Researcher: The target is a predicted micrococcal nuclease-like protein from Robiginitalea biformata, possibly one domain of it: MVVGAEFNSQAKIEELTGRVVGITDGDTFTLLKHDSTTVKIRLASIDCPERKQAYSAKAKEFVSNAIFGKEVRVEIQSFDRYRRAIALVYYGRKCLNEELLKNGFAWHYKKYSKDARLQSMEDKARKLRRGLWADAHPVAPWNWRER

The binder is a nanobody, starting from: QVQLQESGGGLVQAGGSLRLSCAASERTVDSYDVGWFRQGPGKEREFAAAILLQIDLTYYADSVKGRFTISRDNDKNTVYLQMNSLKPDDTAVYYCAAISNRKERRRFRVENVDYWGQGTQVTVSS

The two are predicted to dock like this:
């Protein structure tokens, strides 16, 4: 079905670059923009262990080692009610969202993402018992929050 | 319900300037991004410029980069489009658009717009 109103509506991905100046936890950090203001970034499609959950510190450490103090590229998808930009984050040739899944520091957040590639990355990390998947009874962060 | 009212359109010679305004009926800074679309004669409505109000991030269609500047006054719930170095190809009805900042990807597409203004005509004579 061709809709004439959408013919010229290819929108560019909203993109932002800046320096990482603070790590809150495994899926949330502070970006310093080139105009010297900051924005909170929440990694899209994944959920890292909560502050009191096992592997929370390890996930935060992984993210800090990967991006703290560095320039990153951020593809903004949306904003949440807490004024965080929900985004994909790139450093070098890597996507941080994907690297957290591959290394067992995050869950694919299936409530908000149907991406089969991301699920495959999580499945492989589970099979190889990477990171949090070495735990006999891992609890998803969204279930942990309900406890 | 957000109502948007454009103003500032008119007739201008090529090379001239116009400033469009889009006044919103309620506060937009926390919940919406605001942009401008345009529809030339016999053409489809297309993206021109947008501002992500929450973080003051702007971007533009390639056809207007360097000539158009989007800005805002949050106290007046108003977004502006400064249009310089106007060309006959810029002749169009210009529409203000509000788009929820909670929507994922492809936010500045016609099908994603939550509220439209009524439009203001801009005519650039050669």
């Amino acid at each position: 079905m061709v809709v004439g109103a959408e013919f010229n509506s290819q929108a560019k991905i909203e993109e932002l670059t800046g320096r990482v100046v603070g790590i809150t936890d495994g899926d949330t950090f502070t970006l310093l923009k080139h105009d010297s203001t900051t924005v909170k970034i929440r990694l899209a499609s994944i959920d890292c262990p909560e502050r009191k959950q096992a592997y929370s510190a390890k996930a935060k450490e992984f993210v800090s080692n990967a991006i703290f103090g560095k320039e990153v590229r951020v593809e903004i998808q949306s904003f949440d009610r807490y004024r965080r930009a929900i985004a994909l984050v790139y450093y070098g040739r890597k996507c941080l969202n994907e690297e957290l899944l591959k290394n067992g520091f995050a869950w694919h957040y299936k409530k908000y993402s149907k991406d089969a590639r991301l699920q495959s990355m999580e499945d492989k990390a589970r099979k190889l018992r990477r990171g949090l998947w070495a735990d006999a009874h891992p609890v998803a962060p969204w279930n942990w929050r309900e406890r | 319900q957000v109502q948007l009212q454009e103003s500032g359109g008119g007739l201008v010679q090529a090379g001239g300037s116009l400033r469009l305004s889009c006044a919103a009926s309620e506060r937009t800074v926390d919940s919406y991004d605001v942009g401008w679309f345009r529809q030339g004669p016999g053409k489809e409505r297309e993206f021109a410029a947008a501002i992500l109000l929450q973080i003051d991030l702007t971007y533009y269609a390639d056809s207007v980069k360097g000539r158009f500047t989007i800005s805002r006054d949050n106290d007046k719930n108003t977004v502006y489009l400064q249009m310089n170095s106007l060309k006959p190809d810029d002749t169009a009805v210009y529409y203000c658009a509000a788009i929820s900042n909670r929507k994922e990807r492809r936010r500045f597409r016609v099908e994603n717009v939550d509220y439209w203004g009524q439009g203001t005509q801009v005519t650039v004579s050669s």

How does it sit?

Modeller: All structures and binding effects here are computed, and none has been tested experimentally. Numbering runs sequentially along each chain. In CDR2, the binder's Leu52, Gln54 and Ile55 gather around the target's Phe79, while CDR3 lies along the target's Gln77 to Arg81 and reaches Glu14. The binder's Asp30, Asp62, Arg107 and Arg109 form salt bridges with the target's Arg83, Lys12, Glu14 and Glu6, respectively.

Researcher: What does the mutation L57E do in CDR2?

Modeller: It is predicted to impair binding severely. The binder's Leu57 only grazes the target's Glu15, Leu16 and Ile76, and with glutamate the binder has no reliable placement. Such slight contacts don't explain so large a loss.

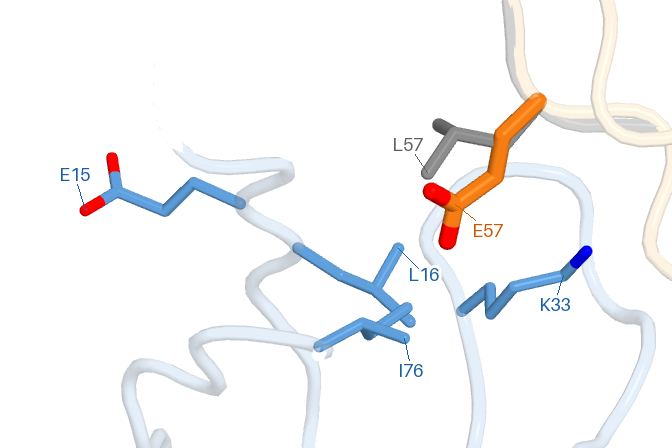
L57E, overlaid on the earlier pose near the target's Glu15, Leu16, Lys33 and Ile76, with the old side chain gray, the new one orange and target residues blue. Here and below, any dashes link polar atoms that lie close in one sampled model; the description keeps to bonds found in a majority of the models.

Researcher: And Q54L, in the same loop?

Modeller: That candidate ranks higher and becomes the current lead. The binder's Gln54 rests against the target's Phe79 and Arg83 and hydrogen-bonds to the Arg83 backbone. Leucine gives up that bond but keeps both neighbors, so a nonpolar side chain probably suits the aromatic ring and the arginine's hydrocarbon stem better.

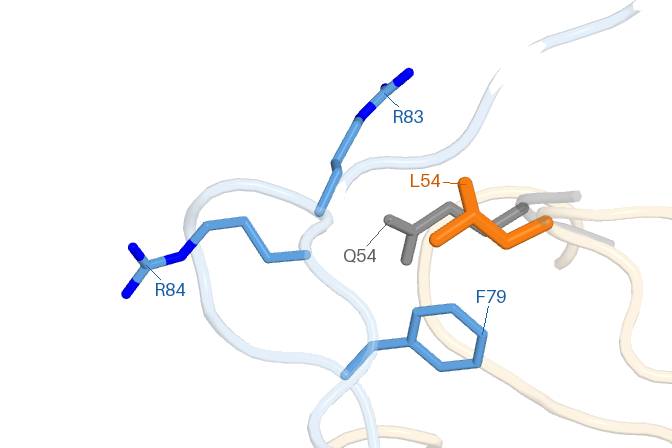
Q54L beside the target's Phe79, Arg83 and Arg84.

Researcher: What about F108Q in CDR3?

Modeller: Predicted binding is about the same, so the current lead stays. The binder's Phe108 lies against the target's Glu14, whereas glutamine meets Ile13 in a shifted pose. The binder's Glu104 and Arg107 gain contacts with the target's Gln77, but its Tyr59 loses a hydrogen bond to the target's Glu15 backbone. These changes may cancel.

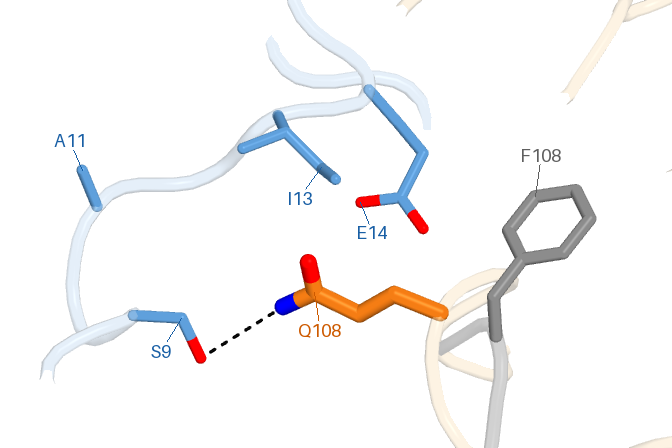
F108Q with the target's Ser9, Ala11, Ile13 and Glu14.

Researcher: How does D30N/E104K fare, in CDR1 and CDR3?

Modeller: It ranks roughly level with the current lead and is not kept. The binder's Asn30 still touches the target's Arg83 but lacks the charge for aspartate's salt bridge. Its Lys104 settles against the target's Gln77, which glutamate only brushed. One change might offset the other, but the pair doesn't separate their effects.

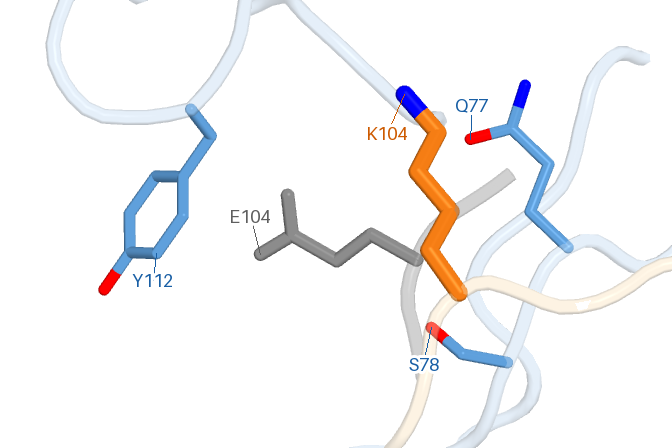
E104K near the target's Gln77, Ser78 and Tyr112.

Researcher: What does L57E do with Leu54 in place?

Modeller: Here it is predicted to stabilize the complex, and it joins the current lead. The binder's Leu57 now leans on the target's Leu16; glutamate keeps that contact and adds a salt bridge to the target's Lys33. Only Q54L distinguishes this from the earlier L57E candidate, so Leu54 may seat the loop where the opposite charges can meet.

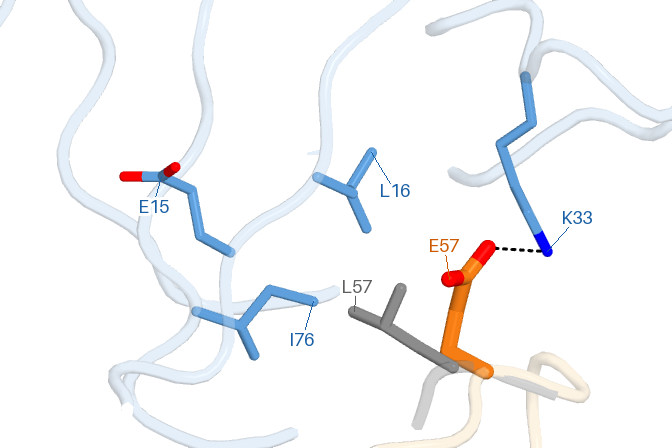
L57E among the target's Glu15, Leu16, Lys33 and Ile76.

Researcher: And E104I/F108Q, both in CDR3?

Modeller: Predicted binding is much weaker. The binder's Glu104 and Phe108 touch the target's Gln77 and Glu14, respectively, but neither replacement holds a lasting contact. The pose shifts, costing the binder its Tyr59 hydrogen bond and Asp62 salt bridge. Isoleucine may suit the polar Gln77 poorly, though the pair doesn't establish which mutation is responsible.

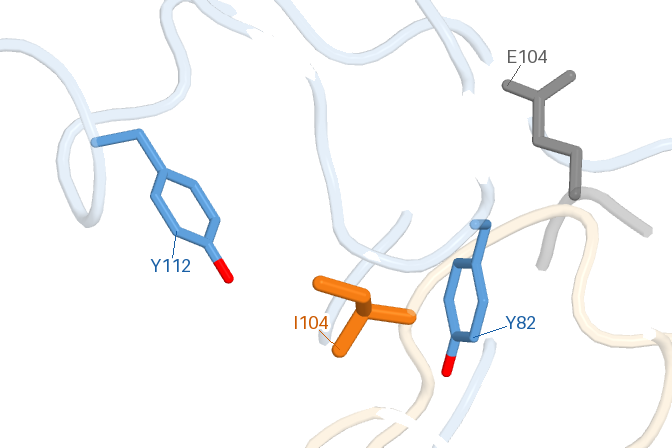
E104I, with the old binder overlaid on the new pose, near the target's Tyr82 and Tyr112.

Researcher: What about F108Q alone on the current lead?

Modeller: The ranking hardly moves, and it is not adopted. The binder's residue 108 again trades the target's Glu14 for Ile13, which the binder's Phe47 and Tyr59 also reach. Its Glu104 gains a hydrogen bond to the target's Gln77, and its Asp33 escapes the like charge of Glu14, but the Tyr59 hydrogen bond and Asp62 salt bridge go. This points to E104I, alone or in combination, as the previous candidate's problem.

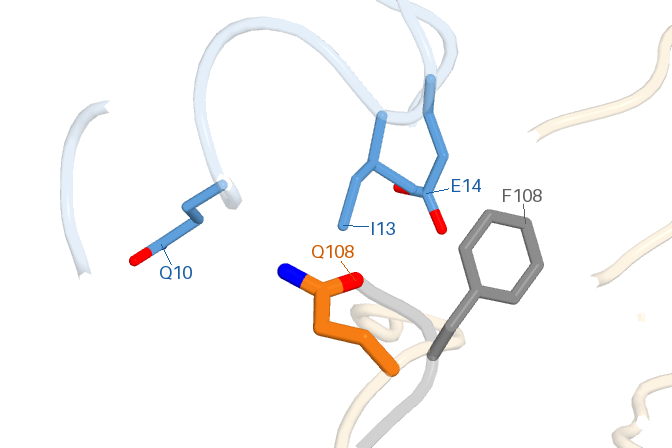
F108Q beside the target's Gln10, Ile13 and Glu14.

Researcher: How about R105V/F108Q?

Modeller: This pair is predicted to destabilize the complex greatly. The binder's Arg105 only skims the target's Gln77 and its Phe108 rests on Glu14, yet replacing them leaves no dependable pose. Since F108Q alone is neutral, valine is implicated, at least in this pairing. Its branching might distort CDR3; the contacts offer little explanation.

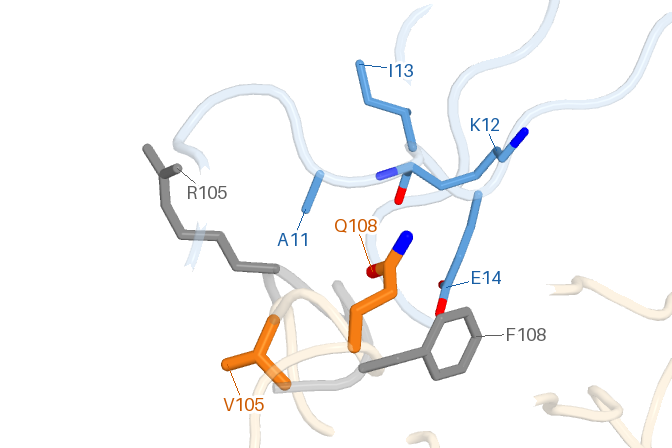
R105V/F108Q, overlaid on the earlier pose, with the target's Ala11, Lys12, Ile13 and Glu14.

Researcher: And F108Q/V113M, also within CDR3?

Modeller: Together they are predicted to improve binding, and both enter the current lead. Where the binder's Phe108 simply lay against the target's Glu14, glutamine hydrogen-bonds to Glu14 and the Lys12 backbone and nestles against Ala11 and Lys12. The binder's residue 113 has no persistent target contact as valine or methionine. Because F108Q alone changes little, methionine may help indirectly, perhaps by shaping the loop so the glutamine's amide finds these partners.

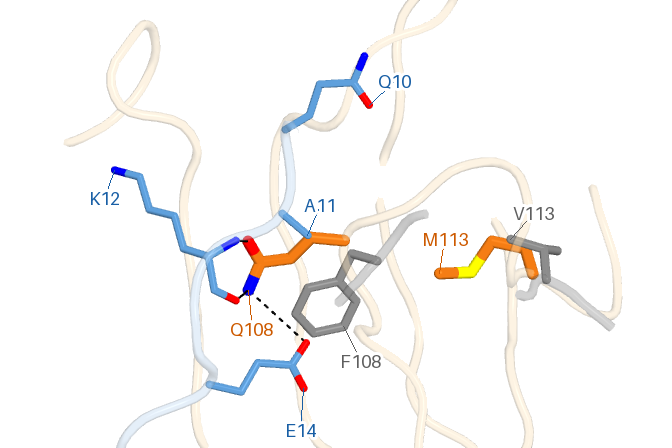
F108Q/V113M with the target's Gln10, Ala11, Lys12 and Glu14.

Researcher: What happens with D30K/R107W?

Modeller: It ranks far lower. The binder's Asp30 pairs with the target's Arg83, while its Arg107 forms a salt bridge and a backbone hydrogen bond with the target's Glu14 and also bonds to the Gln77 backbone. The candidate has no trustworthy pose. Lysine could repel Arg83, and bulky, neutral tryptophan cannot form a salt bridge, so either may be responsible.

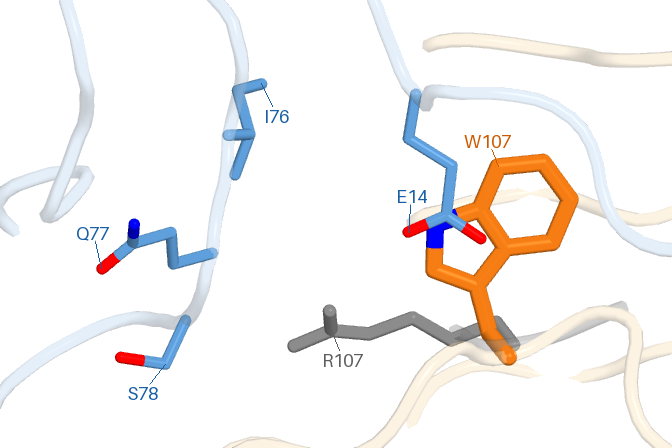
R107W, overlaid on the earlier pose, near the target's Glu14, Ile76, Gln77 and Ser78.

Researcher: And R109T, further along CDR3?

Modeller: Predicted binding is far weaker. The binder's Arg109 forms a salt bridge with the target's helical Glu6 and touches Ala11. With threonine the binder finds no clear position, plausibly because a short, uncharged side chain cannot make that link.

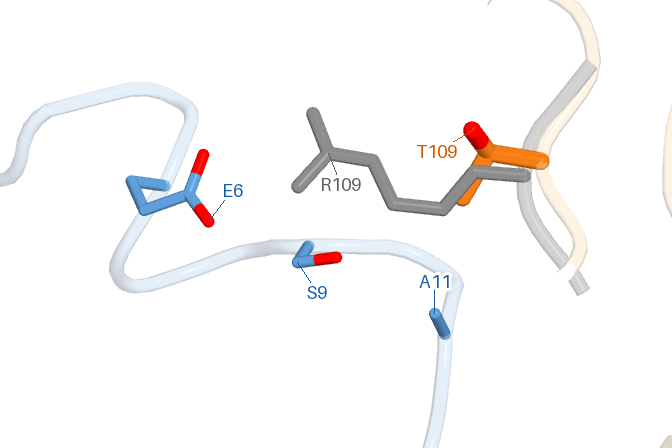
R109T, overlaid on the earlier pose, with the target's Glu6, Ser9 and Ala11.

Researcher: What does R106L do?

Modeller: It is predicted to impair binding sharply. The binder's Arg106 lies along the target's Ile13 and pairs with Glu75; with leucine, the placement becomes uncertain. Leucine could supply nonpolar contact, so the missing charge and reach are the likelier causes.

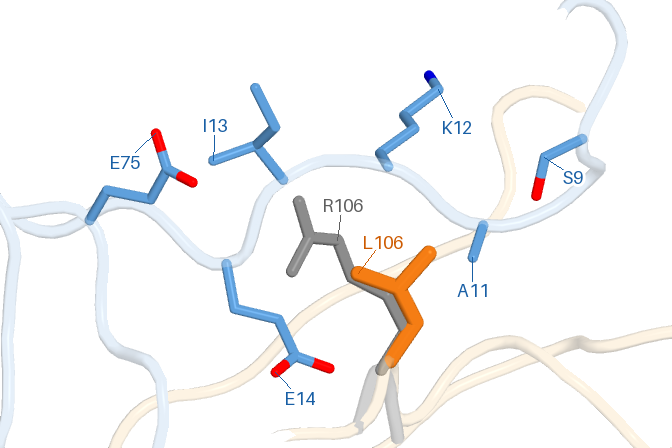
R106L, overlaid on the earlier pose, with the target's Ser9, Ala11, Lys12, Ile13, Glu14 and Glu75.

Researcher: How does D30N do by itself?

Modeller: That candidate ranks far below the current lead. Asparagine keeps the size of the binder's Asp30 but removes the charge that pairs with the target's Arg83, and no convincing pose remains. The salt bridge seems important here, although D30N was tolerated alongside E104K on an earlier lead, so its value may depend on context.

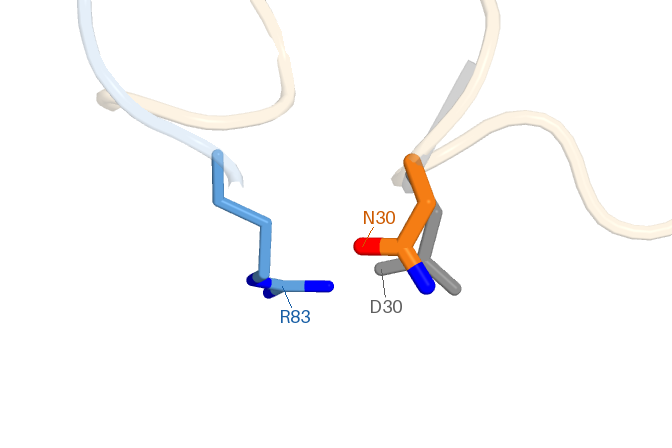
D30N, overlaid on the earlier pose, beside the target's Arg83.

Researcher: What about L52A/L54M in CDR2?

Modeller: The prediction is a strongly destabilized complex. Both binder leucines press against the target's Phe79, with Leu54 also meeting Arg83. The candidate sits differently, with Ala52 just grazing the target's Tyr82 and Met54 against Arg84. A smaller side chain and a more flexible one probably loosen the fit around Phe79, though their shares are unknown.

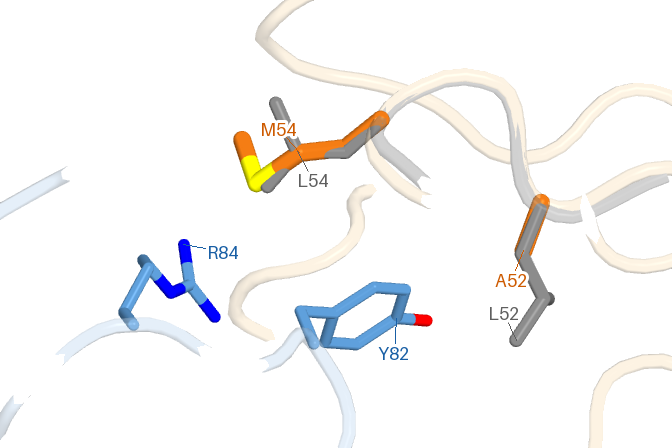
L52A/L54M, with the old binder overlaid on the new pose, near the target's Tyr82 and Arg84.

Researcher: And E104F?

Modeller: It ranks much lower. The binder's Glu104 sits against the target's Gln77, and phenylalanine leaves the pose unresolved. With lysine tolerated in one pair and isoleucine faring badly in another, this position may need a flexible polar side chain more than a particular charge.

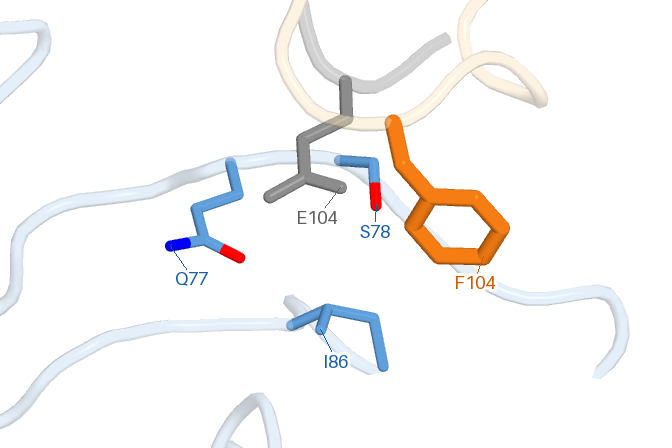
E104F, overlaid on the earlier pose, with the target's Gln77, Ser78 and Ile86.

Researcher: What does D56Y do in CDR2?

Modeller: Predicted binding weakens greatly. The binder's Asp56 is near the target's Asp35, so removing its charge might seem helpful, but tyrosine yields no credible pose. The contacts don't explain this; aspartate may support the loop's shape.

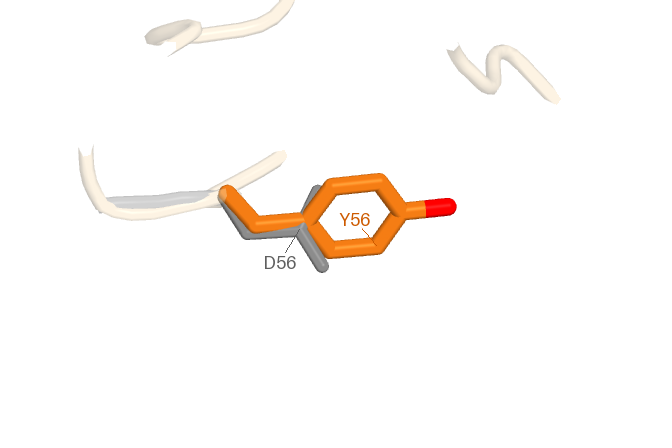
D56Y, overlaid on the earlier pose, with no target residue close enough to draw.

Researcher: Which design comes out best overall?

Modeller: The one carrying Q54L/L57E/F108Q/V113M, which ranks far higher than the start and has a confidently predicted interface: QVQLQESGGGLVQAGGSLRLSCAASERTVDSYDVGWFRQGPGKEREFAAAILLLIDETYYADSVKGRFTISRDNDKNTVYLQMNSLKPDDTAVYYCAAISNRKERRRQRVENMDYWGQGTQVTVSS

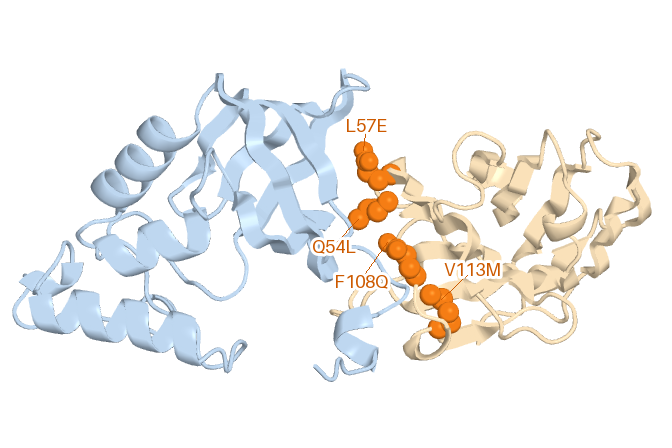
The final complex, with the target pale blue, the binder pale orange and side chains that differ from the start as orange spheres.

Researcher: What does this target want from a binder?

Modeller: The predictions favor nonpolar side chains around the target's Phe79, supplied by the binder's Leu52, Leu54 and Ile55, with complementary charges nearby. On the binder, that means acids at 30 and 57 for the target's Arg83 and Lys33, and arginines at 106, 107 and 109 for its Glu75, Glu14 and Glu6. They also favor a flexible polar residue at binder position 104 and glutamine at 108 together with methionine at 113.

They disfavor removing those charges, putting hydrophobic residues at 104, or changing the two leucines to alanine and methionine. The binder's Asp56 and Arg105 also look worth keeping despite their unpromising contacts. Context matters throughout: Glu57 is predicted to help only once Leu54 is present, and Gln108 only alongside Met113.